# Shaping a nanobody against a phosphatase domain protein

The target is a tyrosine-specific protein phosphatase domain-containing protein from Oscillospiraceae, possibly shown as just one domain.

Target sequence: MNVSVLSRNDVYKIIVNGEFPKNTAVITFFDPPDGHSAGYQPVDYSDVTDDVFYVCIPDIDWDAFENDPEGIKAFFPQAGEAAEFILKVHDEGKDIICQCDYGQSRSAGCAMAILEYFEGNGKKIFEDHRYFPNQLVFGKILSALKQKQKDVAAFSP

Starting nanobody: QVQLQESGGGLVEAGGSLRLSCLGSGLTYGFGEPGWFRQAPGKEREFVASIMRLAGWTNYADSVKGRFTISRDNAKNTVYLQMSSLKPEDTAVYYCAGILSGGREVWGQGTQVTVSS

The two are predicted to dock like this:
């Protein structure tokens, strides 16, 4: 599985130019509406791939949850479903694009979790100064992937 | 109000050791990726080290690998930089820094480290 981190502009360019890679799934992060912004329009992948998972969460991390452990627990409620999608994509032998608006935080956190889970080298994303990976996204996807592994192992004698 | 306070700087002989501390305040959980930067006179500020809260992964500039160690104590909201085998080239003002949601940078005032030959 090849894992890529792309911005909205990066994926728009490859779609418009007819350069979208074959045999490739997308996990895409976009902002919820906040009353001041219409930035919740995700990229449309319908003409280039059938394997898309859409995640509507703000790009916030630990510092946004001062004295709010329930808020941390509730953040990114689709993490389990995202993990199922990632496992399905991997089992099908597909590559995956992690995409968010700037390609630096939510998508980097997602890519970091995927690389750490399958290859044990998520540290490569952390060490790359282009990224400041969202650590709640990283932690929740990685934990969900590990939980799905345990569920499969529990049905094995 | 989020604040960072460095301590532990000073004068040390080449080959010596020094431990810097960075105390954070105003955040319940601290920064996700706190780090150290330094600036020598007449030079640009450069990255020294960072540490990731969740995985405990560390990152170092090539010039300090094997000599410096970053660590954190989450209960004290404190980040440490243990410096060993110090060289005159390590002479700089050392800054503690972190990034908040929305990309806002927070920096300490800096602490002077001077390594004599």
């Amino acid at each position: 599985m090849n894992v890529s981190v792309l911005s909205r502009n990066d994926v728009y360019k490859i779609i418009v130019n007819g350069e979208f890679p074959k045999n490739t799934a997308v996990i895409t992060f976009f902002d919820p509406p906040d009353g001041h912004s219409a930035g919740y329009q995700p990229v449309d992948y319908s003409d280039v791939t059938d394997d898309v998972f859409y995640v509507c969460i703000p790009d916030i991390d630990w510092d946004a949850f001062e004295n709010d452990p329930e808020g941390i627990k509730a953040f990114f409620p689709q993490a389990g479903e995202a993990a199922e999608f990632i496992l399905k994509v991997h089992d099908e032998g597909k590559d995956i694009i992690c995409q968010c608006d700037y390609g630096q935080s939510r998508s980097a956190g997602c890519a970091m979790a995927i690389l750490e889970y399958f290859e044990g080298n998520g540290k490569k994303i952390f060490e790359d100064h282009r990224y400041f990976p969202n650590q709640l996204v990283f932690g929740k996807i990685l934990s969900a992937l590990k939980q799905k592994q345990k569920d499969v192992a529990a049905f094995s004698p | 109000q989020v604040q960072l306070q460095e301590s532990g700087g000073g004068l040390v002989e080449a080959g010596g050791s020094l431990r810097l501390s960075c105390l954070g305040s105003g955040l319940t959980y601290g920064f996700g990726e706190p780090g150290w930067f330094r600036q020598a006179p007449g030079k640009e500020r450069e990255f020294v080290a960072s540490i990731m809260r969740l995985a405990g992964w560390t990152n170092y500039a090539d010039s300090v690998k094997g000599r410096f160690t970053i660590s954190r104590d989450n209960a004290k909201n404190t980040v440490y930089l243990q410096m060993s085998s110090l060289k005159p080239e390590d002479t700089a003002v050392y800054y503690c820094a972190g990034i908040l949601s929305g990309g806002r940078e927070v920096w300490g005032q800096g602490t002077q480290v001077t390594v004599s030959s």

Numbering runs sequentially along each chain, rather than by an antibody scheme. Structures and binding changes alike are computed, not measured, and reflect a model's assessment of each variant's interface.

The starting nanobody sits across neighboring surfaces. Its CDR2 residues M52 and W57 lie against a helical patch containing the target's M112, F126 and F138. Its CDR1 residue Y29 meets the target's W62, F65 and I72, while S101 in CDR3 hydrogen-bonds to the acidic target residues D61 and D63.

Substitutions are always in the binder. Each variant is made from, and compared with, the best design so far, called the template.

## CDR3 and CDR2 at the aromatic surface

The binder's G103, in CDR3, makes no lasting contact with the target. What does G103T do?

Prediction: Affinity rises, and this variant becomes the template. T103 rests against the target's F132, and neighboring G102 gains a backbone hydrogen bond with target D59. Threonine probably helps by covering some of the aromatic ring and making the loop less flexible.

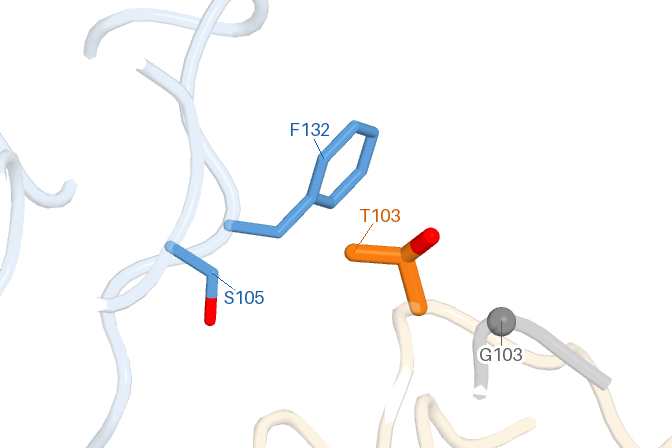
G103T beside target S105 and F132, with the old residue gray, the new one orange and the target's residues blue. Dashes in these pictures mark polar contacts in a single prediction; the discussion ignores those that don't recur across predictions.

The binder's I99, also in CDR3, lies against target F132. How does its isomer fare in I99L?

Prediction: Binding is expected to be greatly impaired. Leucine still reaches F132, but S101 loses target I60 and G102 loses its bond to target D59. Isoleucine branches closer to the backbone, which may hold CDR3 in a suitable shape.

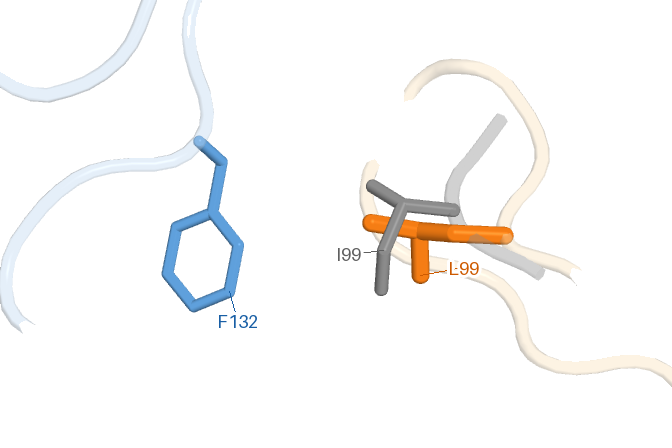
I99L beside target F132.

In CDR2, R53 touches the target's W62, and W57 spreads over target M112, E116, G122, K123, F126 and F138. What follows from R53H/W57L?

Prediction: Affinity falls steeply. The model cannot place this variant reliably, so its contacts are unknown. Losing tryptophan's broad ring is a plausible cause, though R53H may contribute.

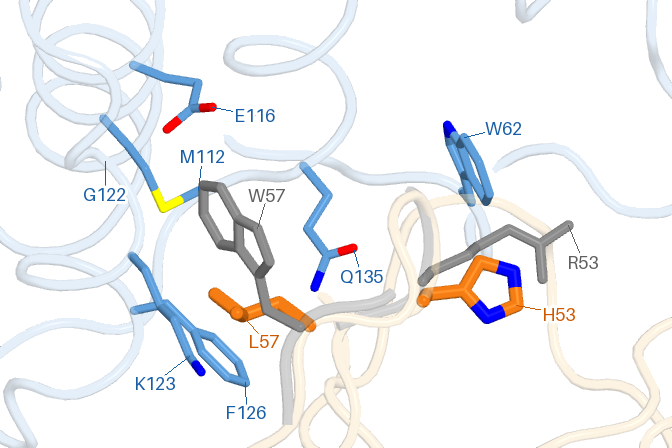
R53H/W57L laid onto the template's pose, with target W62, M112, F126 and Q135.

## CDR1 and CDR2 around target Q135

In CDR1, G32 only grazes the target's Q135, and E33 leans on target F126. What happens with G32S/E33T?

Prediction: The pair is expected to improve binding and is carried forward. S32 hydrogen-bonds to target D61 and, through its backbone, to Q135. T33 keeps the F126 contact and also bonds to Q135. Small hydroxyl side chains seem to suit this polar spot, although their individual shares are unknown.

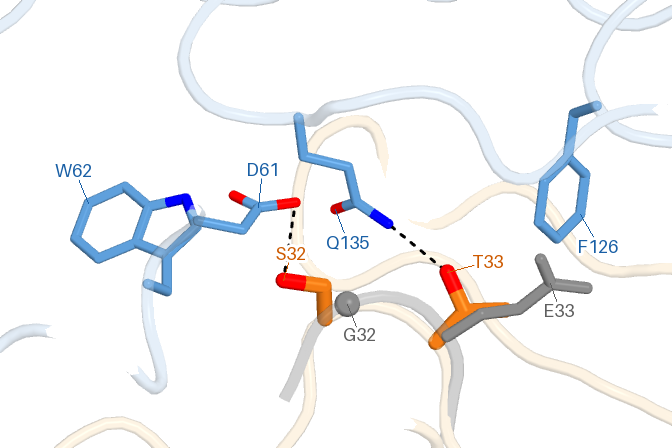
G32S/E33T with target D61, W62, F126 and Q135.

CDR1's G30 brushes the target's D63. CDR2's L54 contacts target W62, Q135 and F138, with a backbone bond to Q135. What is the effect of G30Q/L54V?

Prediction: A large drop in affinity results. V54 keeps leucine's partners and Q30 reaches target W62 and D63, but the binder's L27 loses D63 and T28 loses target N67. A side chain at position 30 may displace CDR1, though the smaller valine could also matter.

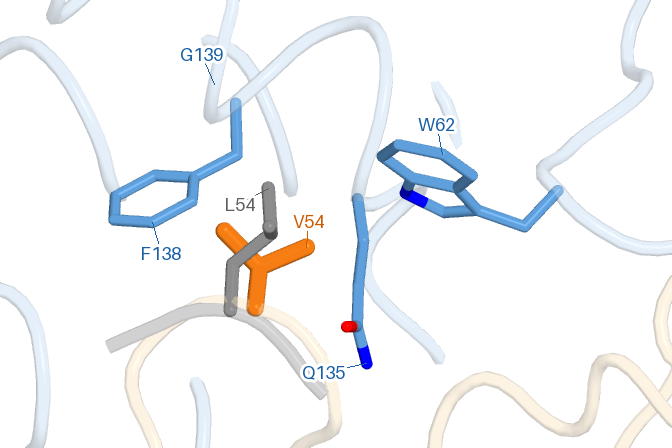
L54V among target W62, Q135, F138 and G139.

Neither P34 in CDR1 nor E105 in CDR3 regularly meets the target, and CDR2's A55 skims target F138. Where does P34M/A55E/E105Q lead?

Prediction: Affinity goes up, making this the new template. E55 lies against F138, Q105 lightly touches target F132, and M34 stays out of contact. The binder's G102 also regains its bond to target D59, which had lapsed with G32S/E33T. Added surface contact, a changed loop shape or both could be responsible.

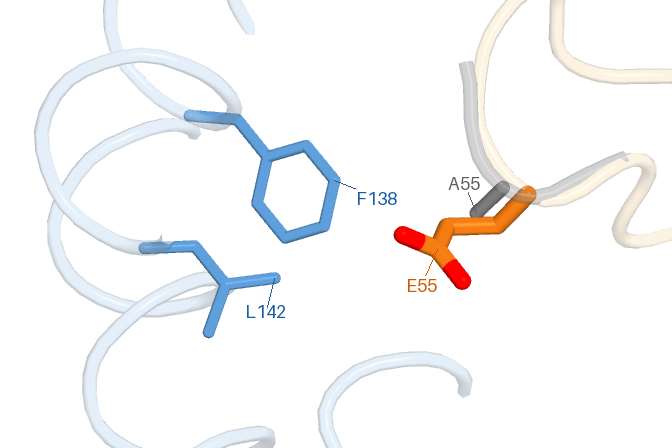
A55E beside target F138 and L142.

## Along the CDR1 and CDR2 loops

CDR1's T28 contacts the target's E66 and N67 and hydrogen-bonds to the N67 backbone. What does T28I change?

Prediction: Affinity holds about steady, and the template keeps threonine. Isoleucine touches the same residues without a hydroxyl, suggesting that the bond is dispensable or offset by extra packing.

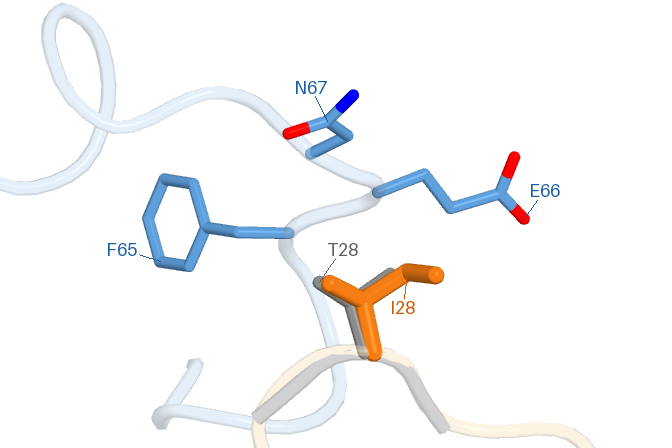
T28I with target F65, E66 and N67.

CDR1's Y29 nestles among target W62, F65, N67 and I72 and bonds to the D68 backbone. CDR2's I51 has only marginal contact with target F126. How does Y29F/I51Y compare?

Prediction: It is expected to impair binding. F29 retains only W62 and I72, the binder's T28 loses N67, and Y51 remains marginal. Tyrosine's hydroxyl may secure CDR1, but the added bulk at position 51 is another possible cause.

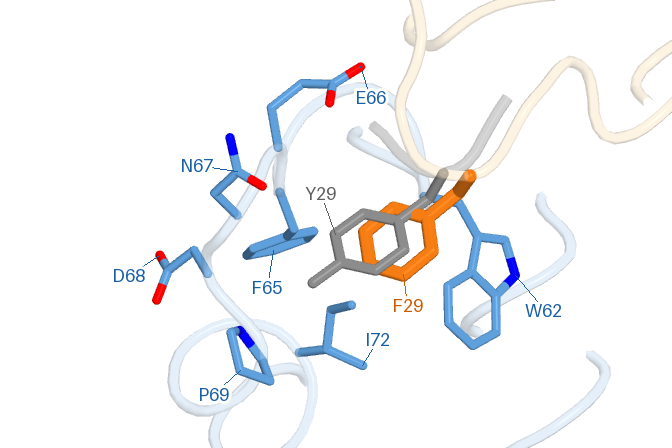
Y29F among target W62, F65, N67, D68 and I72.

CDR2's T58 sits at the fringe of target K123, F126 and E127. What comes of T58V?

Prediction: There is little change in affinity, and the template stands. V58 makes a backbone hydrogen bond to K123. The side chains are similar in shape, and the hydroxyl appears unimportant here.

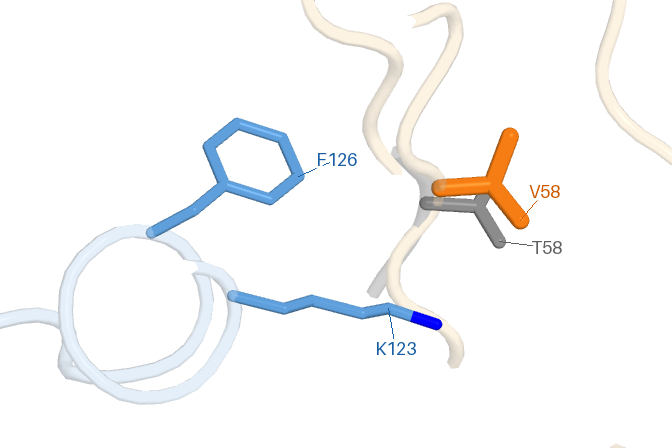
T58V beside target K123 and F126.

The binder's Y29 bonds to the target's D68 backbone, while S32 and L54 both touch target Q135 and bond to it through their backbones. What about Y29F/S32G/L54V?

Prediction: Affinity declines. F29 keeps broad contact, including target P69, but cannot make the D68 bond. G32 retains only its backbone bond, and V54 keeps leucine's partners. Both Y29F variants fare worse, which hints that the hydroxyl matters, though neither isolates it.

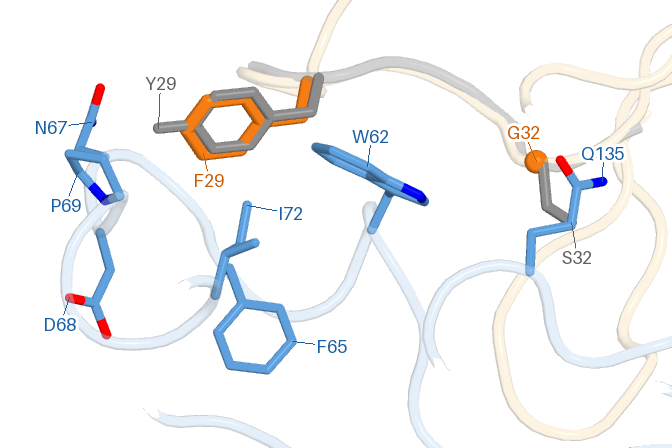
Y29F and S32G with target W62, F65, D68, I72 and Q135.

In CDR2, L54 lies on target Q135 and F138, and N59 touches target E127 and hydrogen-bonds to H129. What does L54T/N59Y do?

Prediction: The model expects weaker binding. T54 adds a bond to Q135, while Y59 contacts target F126 and E127 but loses the H129 bond. That loss, or a less hydrophobic residue beside F138, may outweigh the new bond.

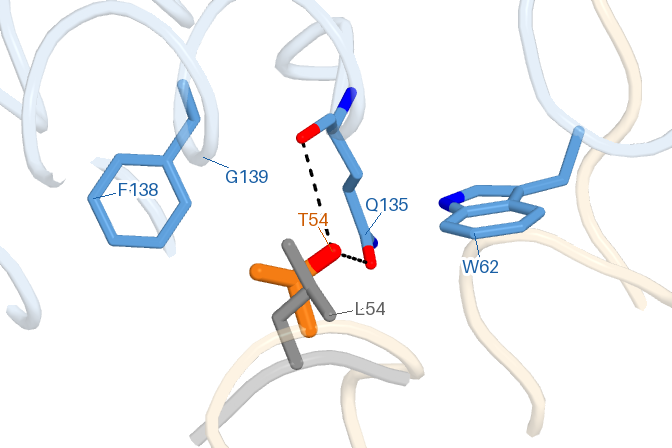
L54T with target W62, Q135, F138 and G139.

## The acidic loop and its surroundings

CDR1's T33 touches target F126 and bonds to Q135, and CDR2's E55 rests on target F138. CDR3's S101 contacts target I60 and hydrogen-bonds to D61 and D63. What follows from T33R/E55Q/S101L?

Prediction: Affinity falls sharply. No dependable binding arrangement emerges, leaving no contacts to interpret. Replacing small hydroxyl side chains with bulky ones could crowd the interface, but no single substitution can be blamed.

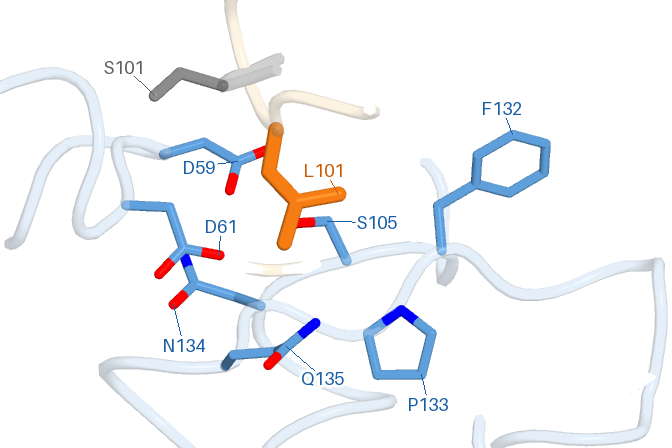
S101L with target D59, D61, F132 and Q135.

The binder's L54 bonds to target Q135 through its backbone, T58 grazes target K123, and S101 engages target D61 and D63. How does L54M/T58N/S101L fare?

Prediction: This combination is expected to impair binding severely. N58 gains a bond to K123, but M54 loses Q135. L101 lies against target D63 and A64, keeping only its backbone hydrogen bond. The lost polar contacts probably cost more than the new contacts return.

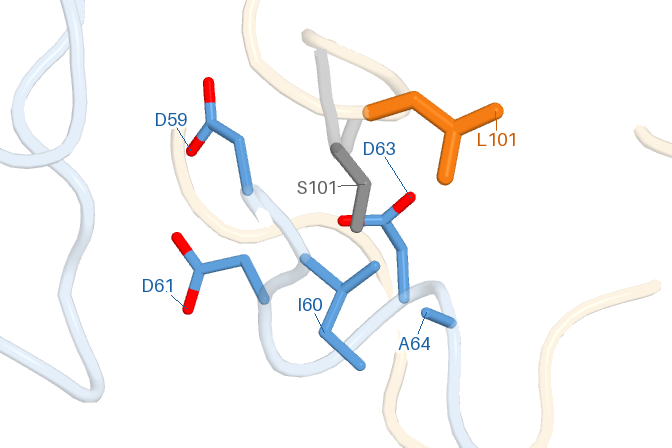
S101L along target D59, I60, D61, D63 and A64.

CDR2's L54 covers target Q135 and F138. What does L54I do on its own?

Prediction: Affinity is essentially unchanged, so leucine stays. I54 preserves those contacts and the backbone bond to Q135. Unlike position 99, this site seems to accept either isomer.

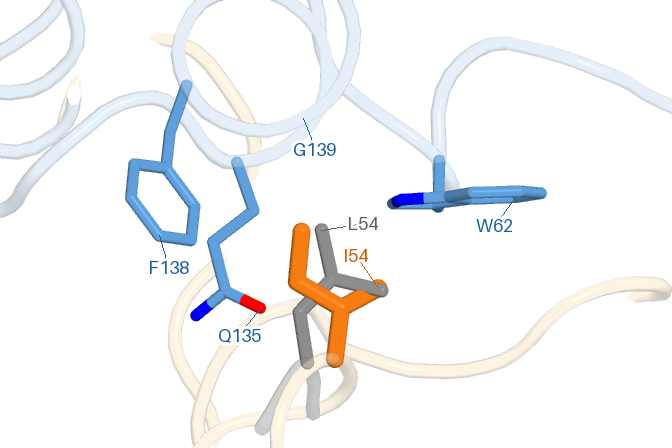
L54I with target W62, Q135, F138 and G139.

CDR1's L27 and CDR3's L100 both lean on the target's D63, and CDR1's G30 passes close to target W62 and D63. What happens with L27I/G30H/L100G?

Prediction: Affinity decreases. H30 reaches target D63 and E66, but I27 and G100 make only faint contact. The binder's T28 loses target N67, and Y29 loses W62. The N67 loss also accompanied G30Q, so a larger residue at position 30 may shift the loop.

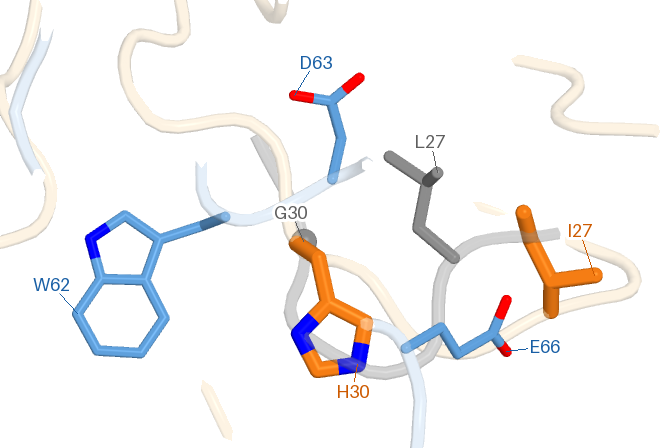
L27I and G30H with target W62, D63 and E66.

CDR3's S101 touches target I60 and hydrogen-bonds to the D61 backbone and to D63. What does a positive charge do here, in S101R?

Prediction: Affinity drops a long way. Arginine keeps only the backbone bond to D63 and forms no salt bridge, while the binder's G102 loses its bond to target D59. A short, well-placed hydroxyl apparently matters more than opposite charge.

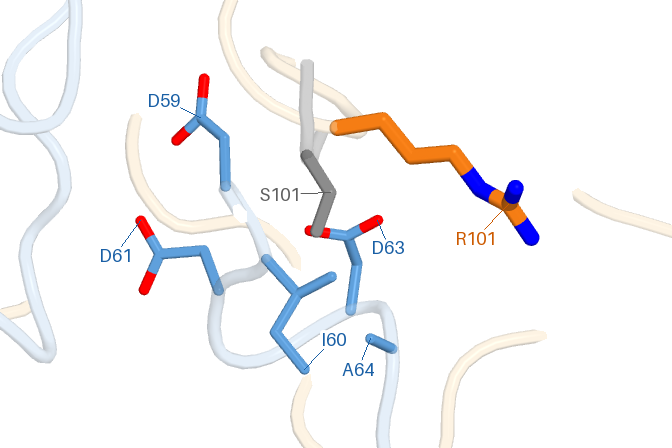
S101R beside target D59, I60, D61 and D63.

The same serine bonds to target D61 and D63. How does another hydroxyl-bearing residue compare, in S101Y?

Prediction: Binding is expected to weaken, though less than with arginine. Y101 lies across target I60, D63 and A64, but only the backbone bond to D63 survives. Its ring may recover some contact while holding the hydroxyl too far out to replace serine's.

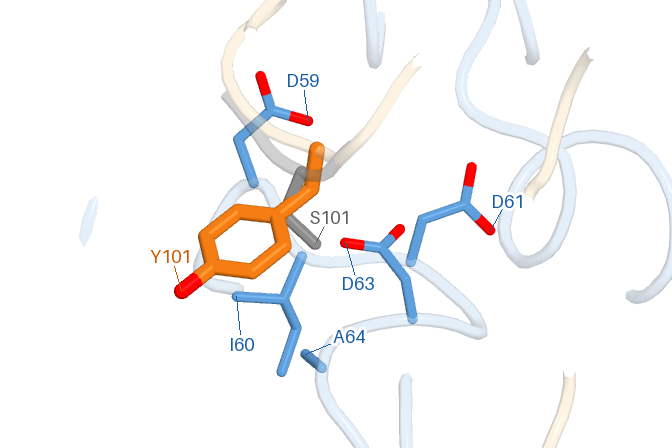
S101Y beside target I60, D61, D63 and A64.

In CDR1, L27 contacts target D63, and T28 bonds to the target's N67 backbone. CDR2's R53 rests on target W62 and makes a backbone bond to Q135. What is the result of L27V/T28S/R53D?

Prediction: Affinity falls. S28 preserves threonine's contacts, but V27 and D53 hardly reach their partners. Shorter side chains probably leave gaps, and aspartate adds negative charge near an acidic loop.

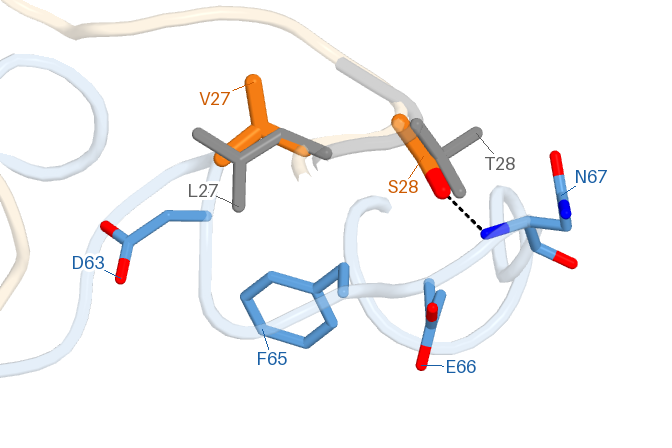
L27V and T28S with target D63, F65, E66 and N67.

## What this target wants

The best design overall carries G32S/E33T/P34M/A55E/G103T/E105Q. It is predicted to bind much better than the starting nanobody, and its interface is modelled with confidence.

Final sequence: QVQLQESGGGLVEAGGSLRLSCLGSGLTYGFSTMGWFRQAPGKEREFVASIMRLEGWTNYADSVKGRFTISRDNAKNTVYLQMSSLKPEDTAVYYCAGILSGTRQVWGQGTQVTVSS

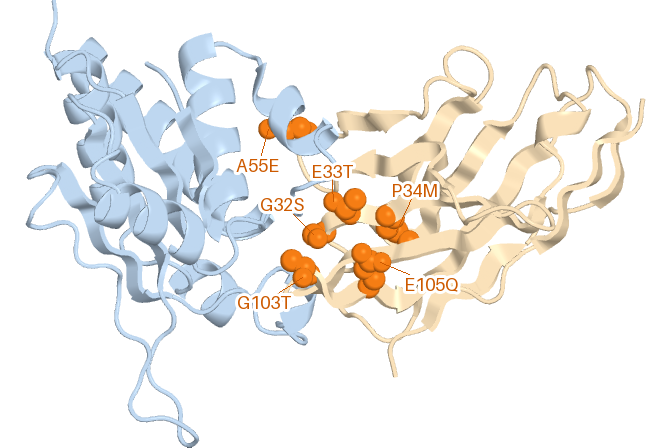
The final complex, with the target pale blue, the binder pale orange and side chains that differ from the start as orange spheres.

At the target's acidic loop, the predictions favor a small hydrogen-bonding serine at binder position 101. In the rest of CDR3, they favor isoleucine at 99 and threonine at 103, both beside target F132. Around target Q135, they favor the small polar pair S32 and T33, with leucine or isoleucine at 54.

The favored design covers the target's helical patch with M52, W57 and E55. It keeps Y29 against target W62, F65 and I72, R53 on W62, N59 by H129, and L27 and L100 on D63. None of these binder residues was changed alone, so the case for each is less direct. Positions 28 and 58 tolerate nonpolar replacements of similar shape.

The predictions argue most clearly against bulky residues at 101 and leucine at 99. More tentatively, they argue against enlarging G30, removing Y29's hydroxyl, or shrinking R53, L54 or W57.